User: The target is holo-[acyl-carrier-protein] synthase from Planctomycetia, the enzyme that attaches the phosphopantetheine arm to acyl carrier protein; the sequence here may be one domain of it. The binder is a 115-residue nanobody.
Target sequence: MEIIGMGSEIIECLRIRRMIERHGEFFLLRVYTMDEIEDCQQRRQSTELFAARWAAKEAVYRSIGTPWRRGLAWTDVEIRYSSEGEPHVQLRGMAKELSERRGVQTIRLTTAFCRAYATATSLALGGGAKPSIPPSETD
Starting nanobody sequence: QVQLQESGGGLVQPGGSLRLSCAASGSTFGIILMGWYRQPPGKQREWVATIFRSGIIRYADSVKGRFAISRDNAKNTVYLQMNDLKPEDTAVYYCNALYSGESSWGQGTQVTVSS

The two are predicted to dock like this:
């Protein structure tokens, strides 16, 4: 199995809070699915969870070939957490098409946050979920 | 800061109806959305319905066609009309509001559906 791409992102939680304050539901519905909104709302740290998902979506787009840009939908990348807290990525629409064109078969994602920042790292893999040594001949 | 108070819960037979109310007080100007969640006995809390400031409404699949969320802006109150109630609708129902990236929760109201 091969690493197709990798992306990471960091965002200030305050920036997300300002977007929510300034744009309200327009921002929320443009960026997040309803499942994501309701999940973030269930937690005391709603802003941090929104920020973590924002960072995750950008990291995922970077890992499948491009940072987010006009014409791509934020909601085409949905971040879900298992009962154990493990993040998973569901791709739709253009995000799914881009990933398939690049031969991406699975995406591994991690997120973290504190009061001030949220971060995410995404690893796009081809050829299935197999433990492998990355190609070391790349310099 | 927003305080939420639910009311209208109770005991009802299957097929019956109840209307829940959630009154919002405090700094209600900045509320972006309000909604209802429920926690069935021994289960995790689950989403039921949301109404956005603009009037956009969303429902969980399990309640579509049976429940209706609405709002009275003059009273800062959101309602959940629950029709054709089933035993699986038994839960503590919570009101929630999102404002400025913060969540506020009510204390909950018990709905019990049993014969």
């Amino acid at each position: 199995m091969e690493i197709i791409g990798m992306g990471s992102e960091i965002i200030e939680c305050l920036r997300i809070r300002r977007m929510i304050e300034r744009h309200g539901e327009f921002f929320l519905l443009r960026v997040y699915t309803m499942d994501e909104i309701e999940d973030c709302q269930q937690r005391r740290q709603s802003t941090e969870l929104f920020a973590a998902r924002w960072a995750a979506k950008e990291a995922v787009y970077r890992s499948i070939g491009t940072p987010w840009r006009r014409g791509l939908a934020w909601t085409d990348v949905e971040i879900r957490y298992s009962s154990e807290g493990e993040p998973h990525v569901q791709l739709r629409g253009m995000a799914k098409e881009l990933s398939e064109r690049r031969g991406v078969q699975t995406i591994r994602l991690t997120t973290a946050f504190c009061r001030a920042y949220a971060t995410a790292t995404s690893l796009a893999l081809g050829g299935g979920a197999k433990p492998s040594i990355p190609p070391s001949e790349t310099d | 800061q927003v305080q939420l108070q639910e009311s209208g819960g109770g005991l009802v037979q299957p097929g019956g109806s109840l209307r829940l109310s959630c009154a919002a007080s405090g700094s209600t100007f900045g509320i972006i959305l309000m909604g209802w969640y429920r926690q069935p006995p021994g289960k995790q809390r689950e989403w039921v319905a949301t109404i956005f400031r603009s009037g956009i409404i969303r429902y969980a699949d399990s309640v579509k066609g049976r429940f209706a969320i609405s709002r009275d802006n003059a009273k800062n109150t959101v309602y959940l009309q629950m029709n054709d109630l089933k035993p699986e609708d038994t839960a503590v129902y919570y009101c929630n509001a999102l404002y400025s990236g913060e969540s506020s929760w009510g204390q909950g109201t018990q709905v019990t559906v049993s014969s």
What does the site look like?

Model: It is mostly helical, running from Arg17 to Phe50 of the target. Greasy side chains (Ile20, Leu28, Leu29, Met34, Ile37, Phe50) sit among charged and polar ones (Arg17, Glu21, Glu25, Glu38, Gln41, Gln42). The nanobody meets it with all three CDRs and some framework residues. Both chains are numbered sequentially. Every structure and outcome here is a model's computed opinion, not a laboratory measurement. Each trial is compared with the baseline, the best design so far.

User: Trial 1 makes two substitutions in CDR3: serine 100 to arginine and glutamate 102 to aspartate. What happens?

Model: The pair is predicted to improve binding, so both join the baseline. Ser100 only rested against the target's Glu21; Arg100 adds a salt bridge to it, plus a hydrogen bond from its own backbone to the target's Arg17. Asp102 keeps the salt bridge that Glu102 made with Arg17. Opposite charges meeting at Glu21 may help, but the trial cannot divide the credit.

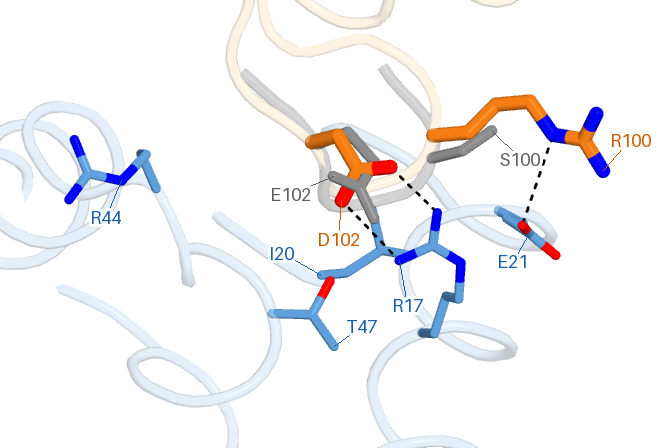
Close-up of serine 100 to arginine and glutamate 102 to aspartate, with old side chains gray, new ones orange, and the target's Arg17, Ile20, Glu21, Arg44 and Thr47 in blue. Only one of the repeated predictions is pictured each time, with dashes for its possible hydrogen bonds; the text counts only contacts that most of the models share.

User: Trial 2 moves to CDR2, with phenylalanine 52 to leucine. Does a smaller greasy residue serve there?

Model: It is a poorer predicted binder, and the baseline stands. Phe52 lies against the target's Glu25, Leu29 and Met34, and Leu52 still reaches all three. Nearby, the binder's Trp47 loses its contact with Met34 and Ile32 loses Ile20, while Thr50 and Asn96 pick up contacts with Glu38 and Gln41. The contacts do not settle the matter; the loss of the aromatic ring's broad surface is a plausible reason.

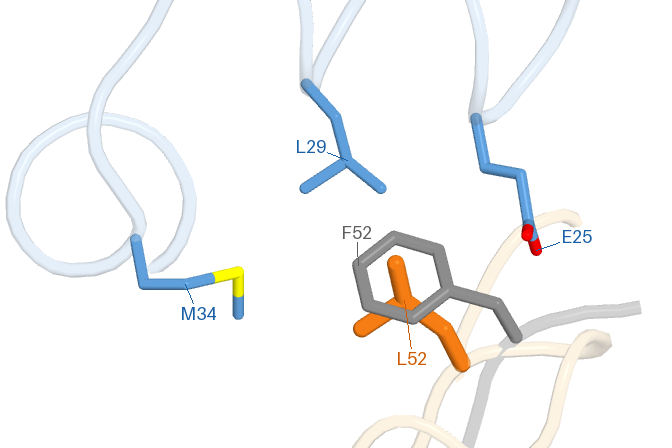
Close-up of phenylalanine 52 to leucine beside the target's Glu25, Leu29 and Met34.

User: Trial 3 returns to CDR3 and takes arginine 100 to lysine. Does it matter which positive residue sits there?

Model: Apparently not: predicted binding is about the same, and the baseline keeps arginine. Lys100 holds the backbone hydrogen bond to the target's Arg17 and still touches Glu21, though the salt bridge is no longer seen. The binder's Leu98 also loses its contact with Gln41. Keeping the positive charge near Glu21 may be why so little changes.

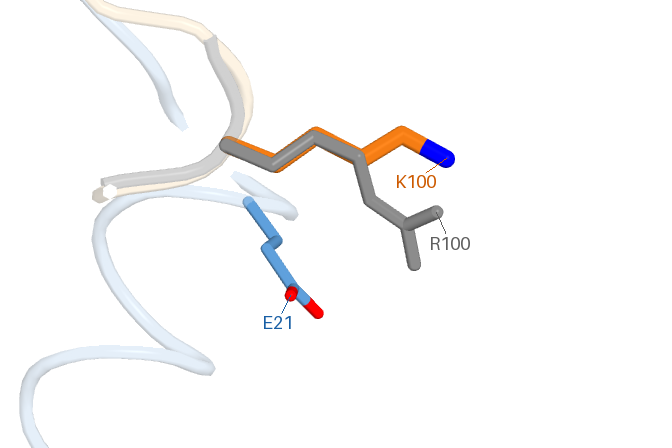
Close-up of arginine 100 to lysine beside the target's Glu21.

User: Trial 4 is leucine 98 to phenylalanine, also in CDR3. What does the ring do?

Model: This substitution is predicted to improve binding and enters the baseline. Leu98 touched the target's Gln41 and Phe50; Phe98 covers those and also Leu28 and Ser46. Some contacts lapse, including Arg100's with Glu21, while Tyr37 and Thr50 of the binder gain hydrogen bonds to Glu38. The likeliest reason is that a larger, aromatic side chain fills more of this largely greasy patch.

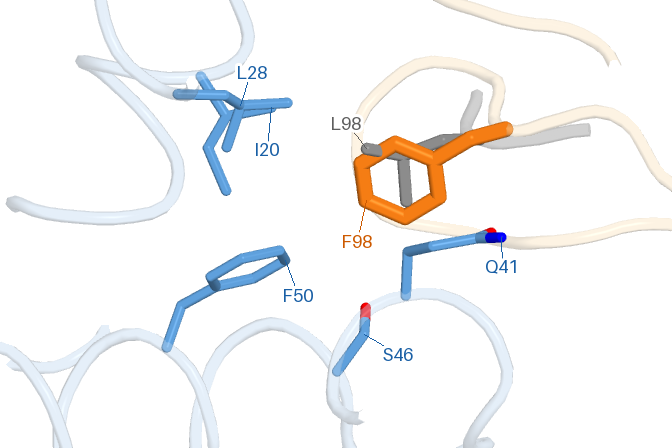
Close-up of leucine 98 to phenylalanine beside the target's Ile20, Leu28, Gln41, Ser46 and Phe50.

User: Trial 5 pairs two CDR3 substitutions, glycine 101 to histidine and serine 103 to leucine. How does that loop take them?

Model: Together they are predicted to impair binding severely, and the baseline is unchanged. Gly101 gives a backbone hydrogen bond to the target's Ser46, and the side chain of Ser103 bonds to the backbone of Gln41. The model cannot place the new pair reliably, so there are no new contacts to compare. Leucine's side chain cannot form Ser103's hydrogen bond, which may contribute, but histidine's share is unknown.

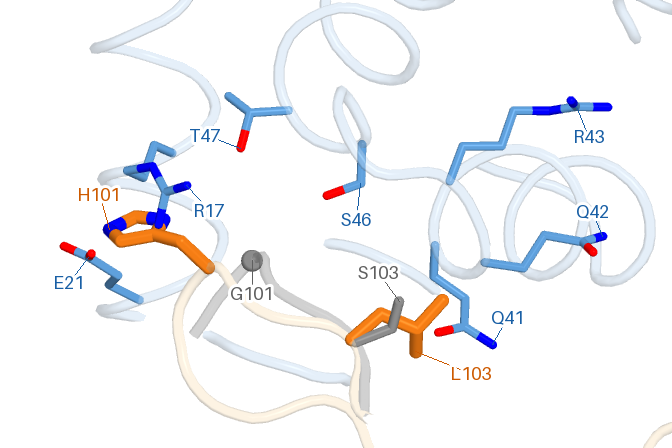
Close-up of glycine 101 to histidine and serine 103 to leucine, laid onto the earlier design's pose, with the target's Arg17, Glu21, Gln41, Gln42, Arg43, Ser46 and Thr47.

User: Trial 6 goes back to CDR2, with phenylalanine 52 to proline. What becomes of that position?

Model: It is a far poorer predicted binder, so Phe52 stays. Phe52 was touching the target's Glu25, Leu29 and Met34, and for Pro52 the model finds no dependable arrangement. Proline is smaller, lacks the aromatic ring and stiffens the backbone, any of which could be to blame.

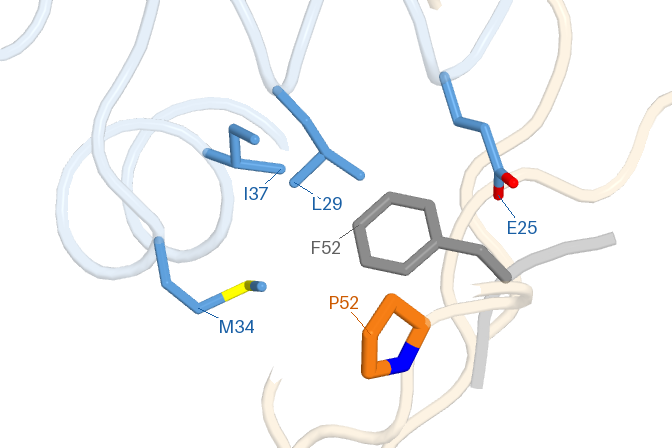
Close-up of phenylalanine 52 to proline beside the target's Glu25, Leu29, Met34 and Ile37.

User: Trial 7 is arginine 100 to serine, which restores the starting residue but beside Phe98. Is the charge missed?

Model: Hardly: predicted binding is about level, and the baseline keeps Arg100. In this baseline, arginine's one listed contact is its backbone hydrogen bond to the target's Arg17. Ser100 retains that and adds a hydrogen bond to Glu21. With the backbone contact intact, the side chain probably matters little.

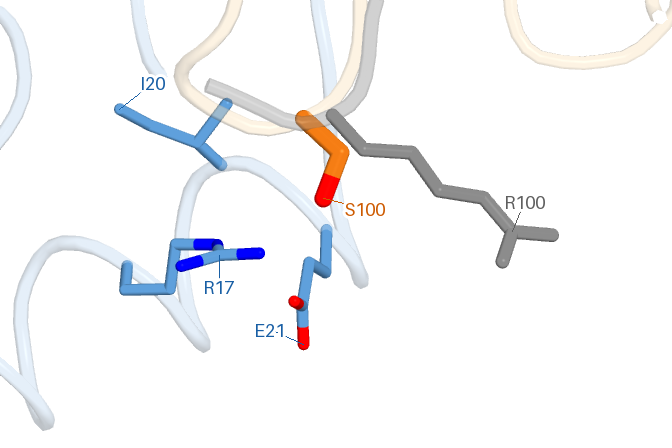
Close-up of arginine 100 to serine beside the target's Arg17, Ile20 and Glu21.

User: Trial 8 puts a ring at the far end of CDR2: arginine 58 to phenylalanine. What follows?

Model: It is a better predicted binder, and Phe58 joins the baseline. Arg58 lay against the target's Met34; Phe58 touches both Met34 and Leu29, and the binder's Phe52 now reaches Ile37. The cost is two hydrogen bonds to Glu38, from Tyr37 and Thr50. A greasy aromatic probably suits Leu29 and Met34 better than a charged side chain does.

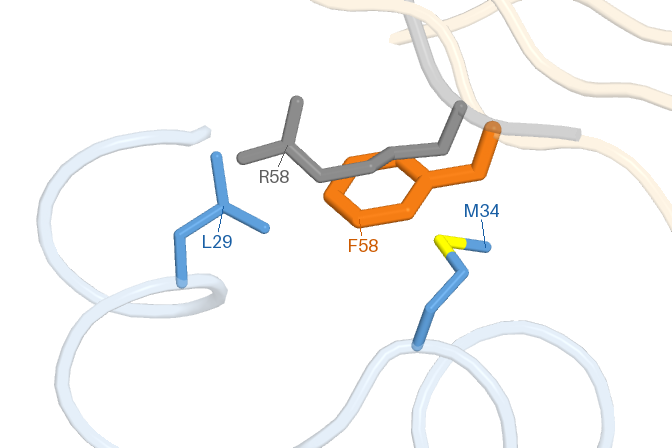
Close-up of arginine 58 to phenylalanine beside the target's Leu29 and Met34.

User: Trial 9 combines arginine 53 to lysine in CDR2 with arginine 100 to serine in CDR3. What does the pair do?

Model: Predicted binding stays about the same, and neither is carried forward. Lys53 keeps the backbone hydrogen bond to the target's Glu25 that Arg53 made. Ser100 only grazes Arg17 and Glu21, and Phe52 and Phe98 of the binder each shed some greasy or polar neighbors. The contacts thin without a matching change in outcome, and they do not say why.

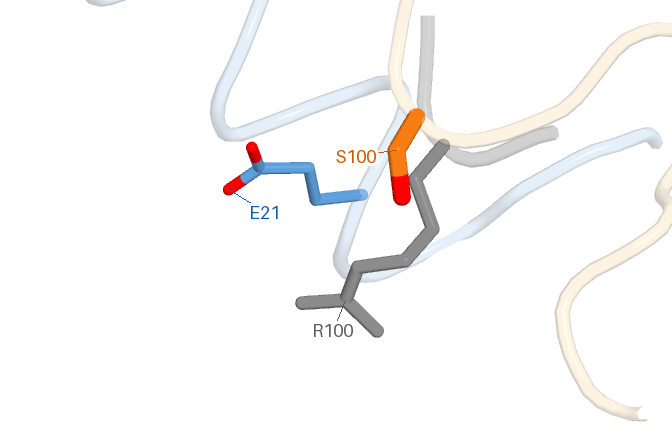
Close-up of arginine 100 to serine, from the paired trial, beside the target's Glu21.

User: Trial 10 keeps arginine 53 to lysine but joins it to aspartate 102 to glutamate. Does the longer acid change anything?

Model: Little changes in the prediction, and the baseline stands. Lys53 again holds the backbone bond to the target's Glu25, and Glu102 keeps the salt bridge with Arg17. Both acids carry the negative charge that Arg17 can pair with, which probably explains the tie.

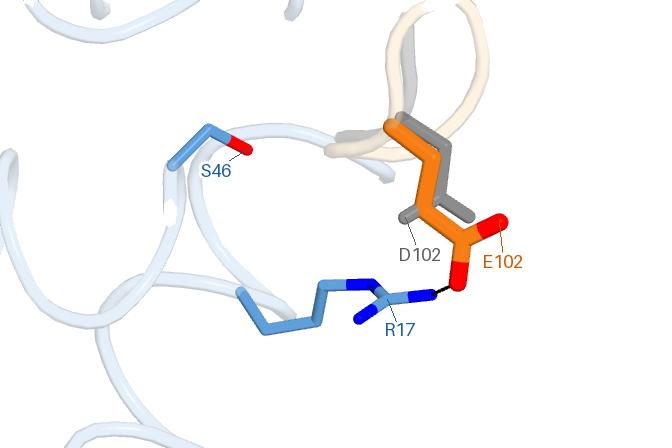
Close-up of aspartate 102 to glutamate, from the paired trial, beside the target's Arg17 and Ser46.

User: Trial 11 tests arginine 53 to lysine alone. What does it show?

Model: It is on a par with the baseline, which keeps arginine. The only contact listed, before and after, is the backbone hydrogen bond to the target's Glu25. Since the backbone makes it, swapping one positive side chain for another would be expected to matter little.

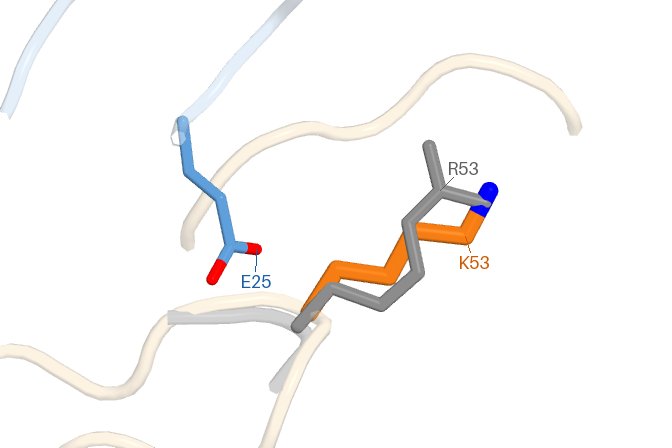
Close-up of arginine 53 to lysine beside the target's Glu25.

User: Trial 12 enlarges the ring in CDR2, phenylalanine 52 to tryptophan. Is more surface useful?

Model: No, it is predicted to impair binding badly, and Phe52 remains. Yet Trp52 keeps the contacts with the target's Glu25, Leu29, Met34 and Ile37 and even adds Leu28. The contacts therefore do not explain the drop; tryptophan may simply be too bulky for the space.

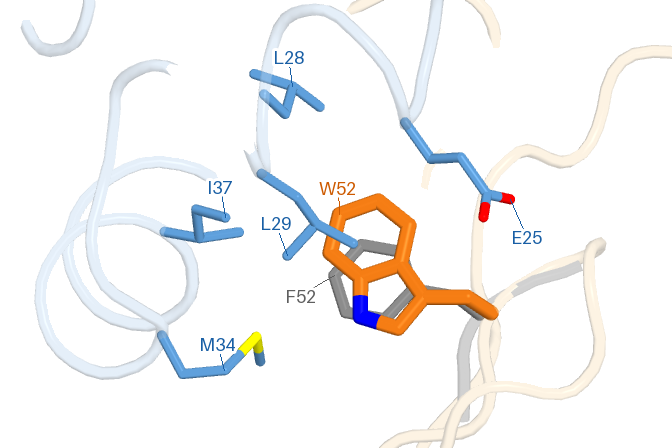
Close-up of phenylalanine 52 to tryptophan beside the target's Glu25, Leu28, Leu29, Met34 and Ile37.

User: Trial 13 makes arginine 100 to serine by itself, now with Phe58 present. Where does it land?

Model: Close to even, so Arg100 stays. Ser100 preserves the backbone hydrogen bond to the target's Arg17. Elsewhere, Asp102's salt bridge with Arg17 disappears from the model, as do Phe52's contact with Ile37 and Phe98's with Ser46. Why those losses leave the prediction level is unclear.

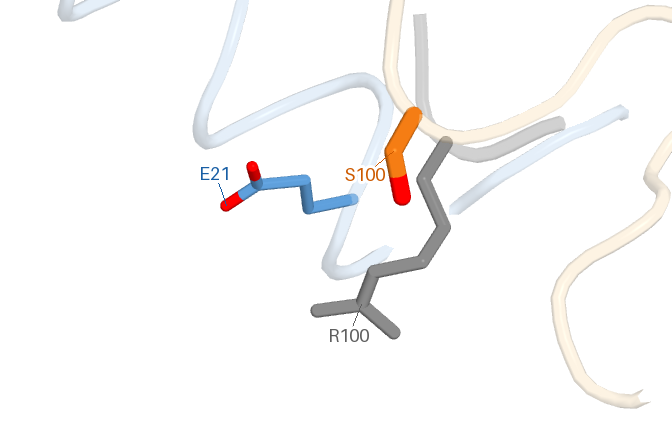
Close-up of arginine 100 to serine beside the target's Glu21.

User: Trial 14 changes two CDR2 residues: phenylalanine 52 to tyrosine and isoleucine 56 to glycine. How does the design fare?

Model: Much worse: the pair is a far poorer predicted binder, and the baseline holds. Phe52 touches the target's Glu25, Leu29, Met34 and Ile37, while Ile56 only skims Glu25 and Leu29. Neither replacement is placed with confidence. Tyrosine brings a polar hydroxyl to a mostly greasy patch and glycine removes a side chain, but their effects cannot be separated.

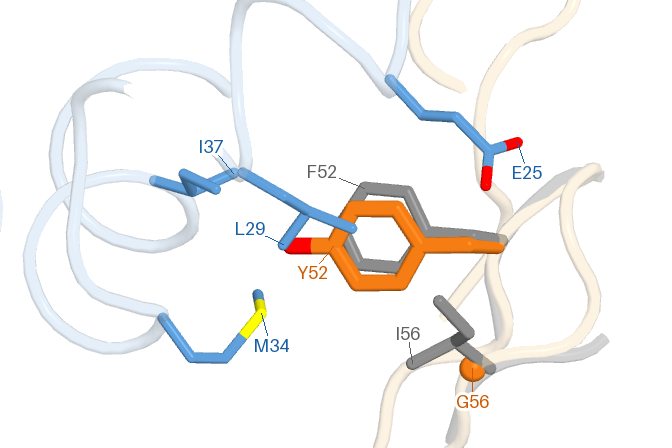
Close-up of phenylalanine 52 to tyrosine and isoleucine 56 to glycine, laid onto the earlier design's pose, with the target's Glu25, Leu29, Met34 and Ile37.

User: Trial 15 is phenylalanine 52 to valine. What does a short, branched side chain manage there?

Model: Very little, and it is predicted to impair binding strongly; the baseline is kept. Val52 touches only the target's Glu25, losing Leu29, Met34 and Ile37. The neighboring Arg53 and Ser54 also lose hydrogen bonds to Glu25. Valine is probably too small to cover the greasy patch.

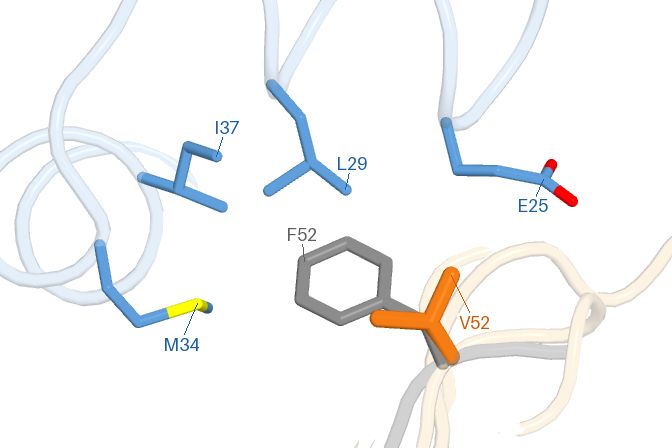
Close-up of phenylalanine 52 to valine beside the target's Glu25, Leu29, Met34 and Ile37.

User: Trial 16 pairs glycine 30 to lysine in CDR1 with arginine 100 to serine. Does the added charge count?

Model: Not noticeably: predicted binding is about unchanged, and the baseline remains. Residue 30 has no lasting contact with the target as glycine or as lysine, so a small effect is unsurprising. Ser100 merely brushes the target's Arg17, and Phe52 and Phe98 lose some contacts, again without a clear shift.

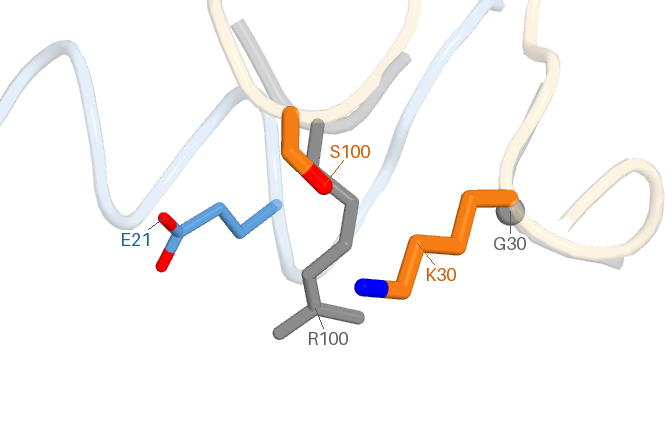
Close-up of glycine 30 to lysine and arginine 100 to serine, with the target's Glu21.

User: Which design is best overall, and what does this target want from a binder?

Model: The best is the baseline after trial 8, carrying Arg100, Asp102, Phe98 and Phe58. It is a far better predicted binder than the start.
Final nanobody sequence: QVQLQESGGGLVQPGGSLRLSCAASGSTFGIILMGWYRQPPGKQREWVATIFRSGIIFYADSVKGRFAISRDNAKNTVYLQMNDLKPEDTAVYYCNAFYRGDSSWGQGTQVTVSS

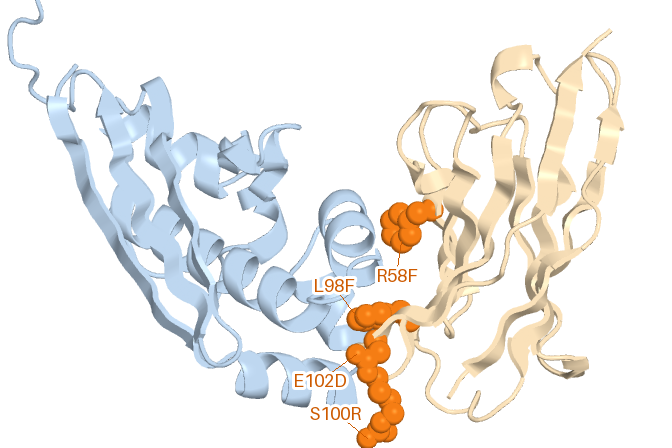
The whole final complex, target pale blue and binder pale orange, with the side chains that differ from the start as orange spheres.

The predictions favor aromatic, greasy side chains over the target's greasy patches. Phenylalanine is preferred at 98, against Leu28 and Phe50, and at 58, against Leu29 and Met34. Position 52 is the most exacting: leucine is poorer, while valine, proline and tryptophan are far poorer, so both smaller and larger residues are best avoided. Tyrosine there is doubtful, having been tried only alongside the loss of Ile56.

Position 102 favors an acid to face the target's Arg17, with aspartate and glutamate looking interchangeable. Position 100 is tolerant: arginine, lysine and serine come out about level once Asp102 is present. Arginine or lysine serves at 53, where the backbone makes the contact. Gly101 and Ser103 are best left alone together, since changing both is predicted to be very costly, though which one matters more is unknown.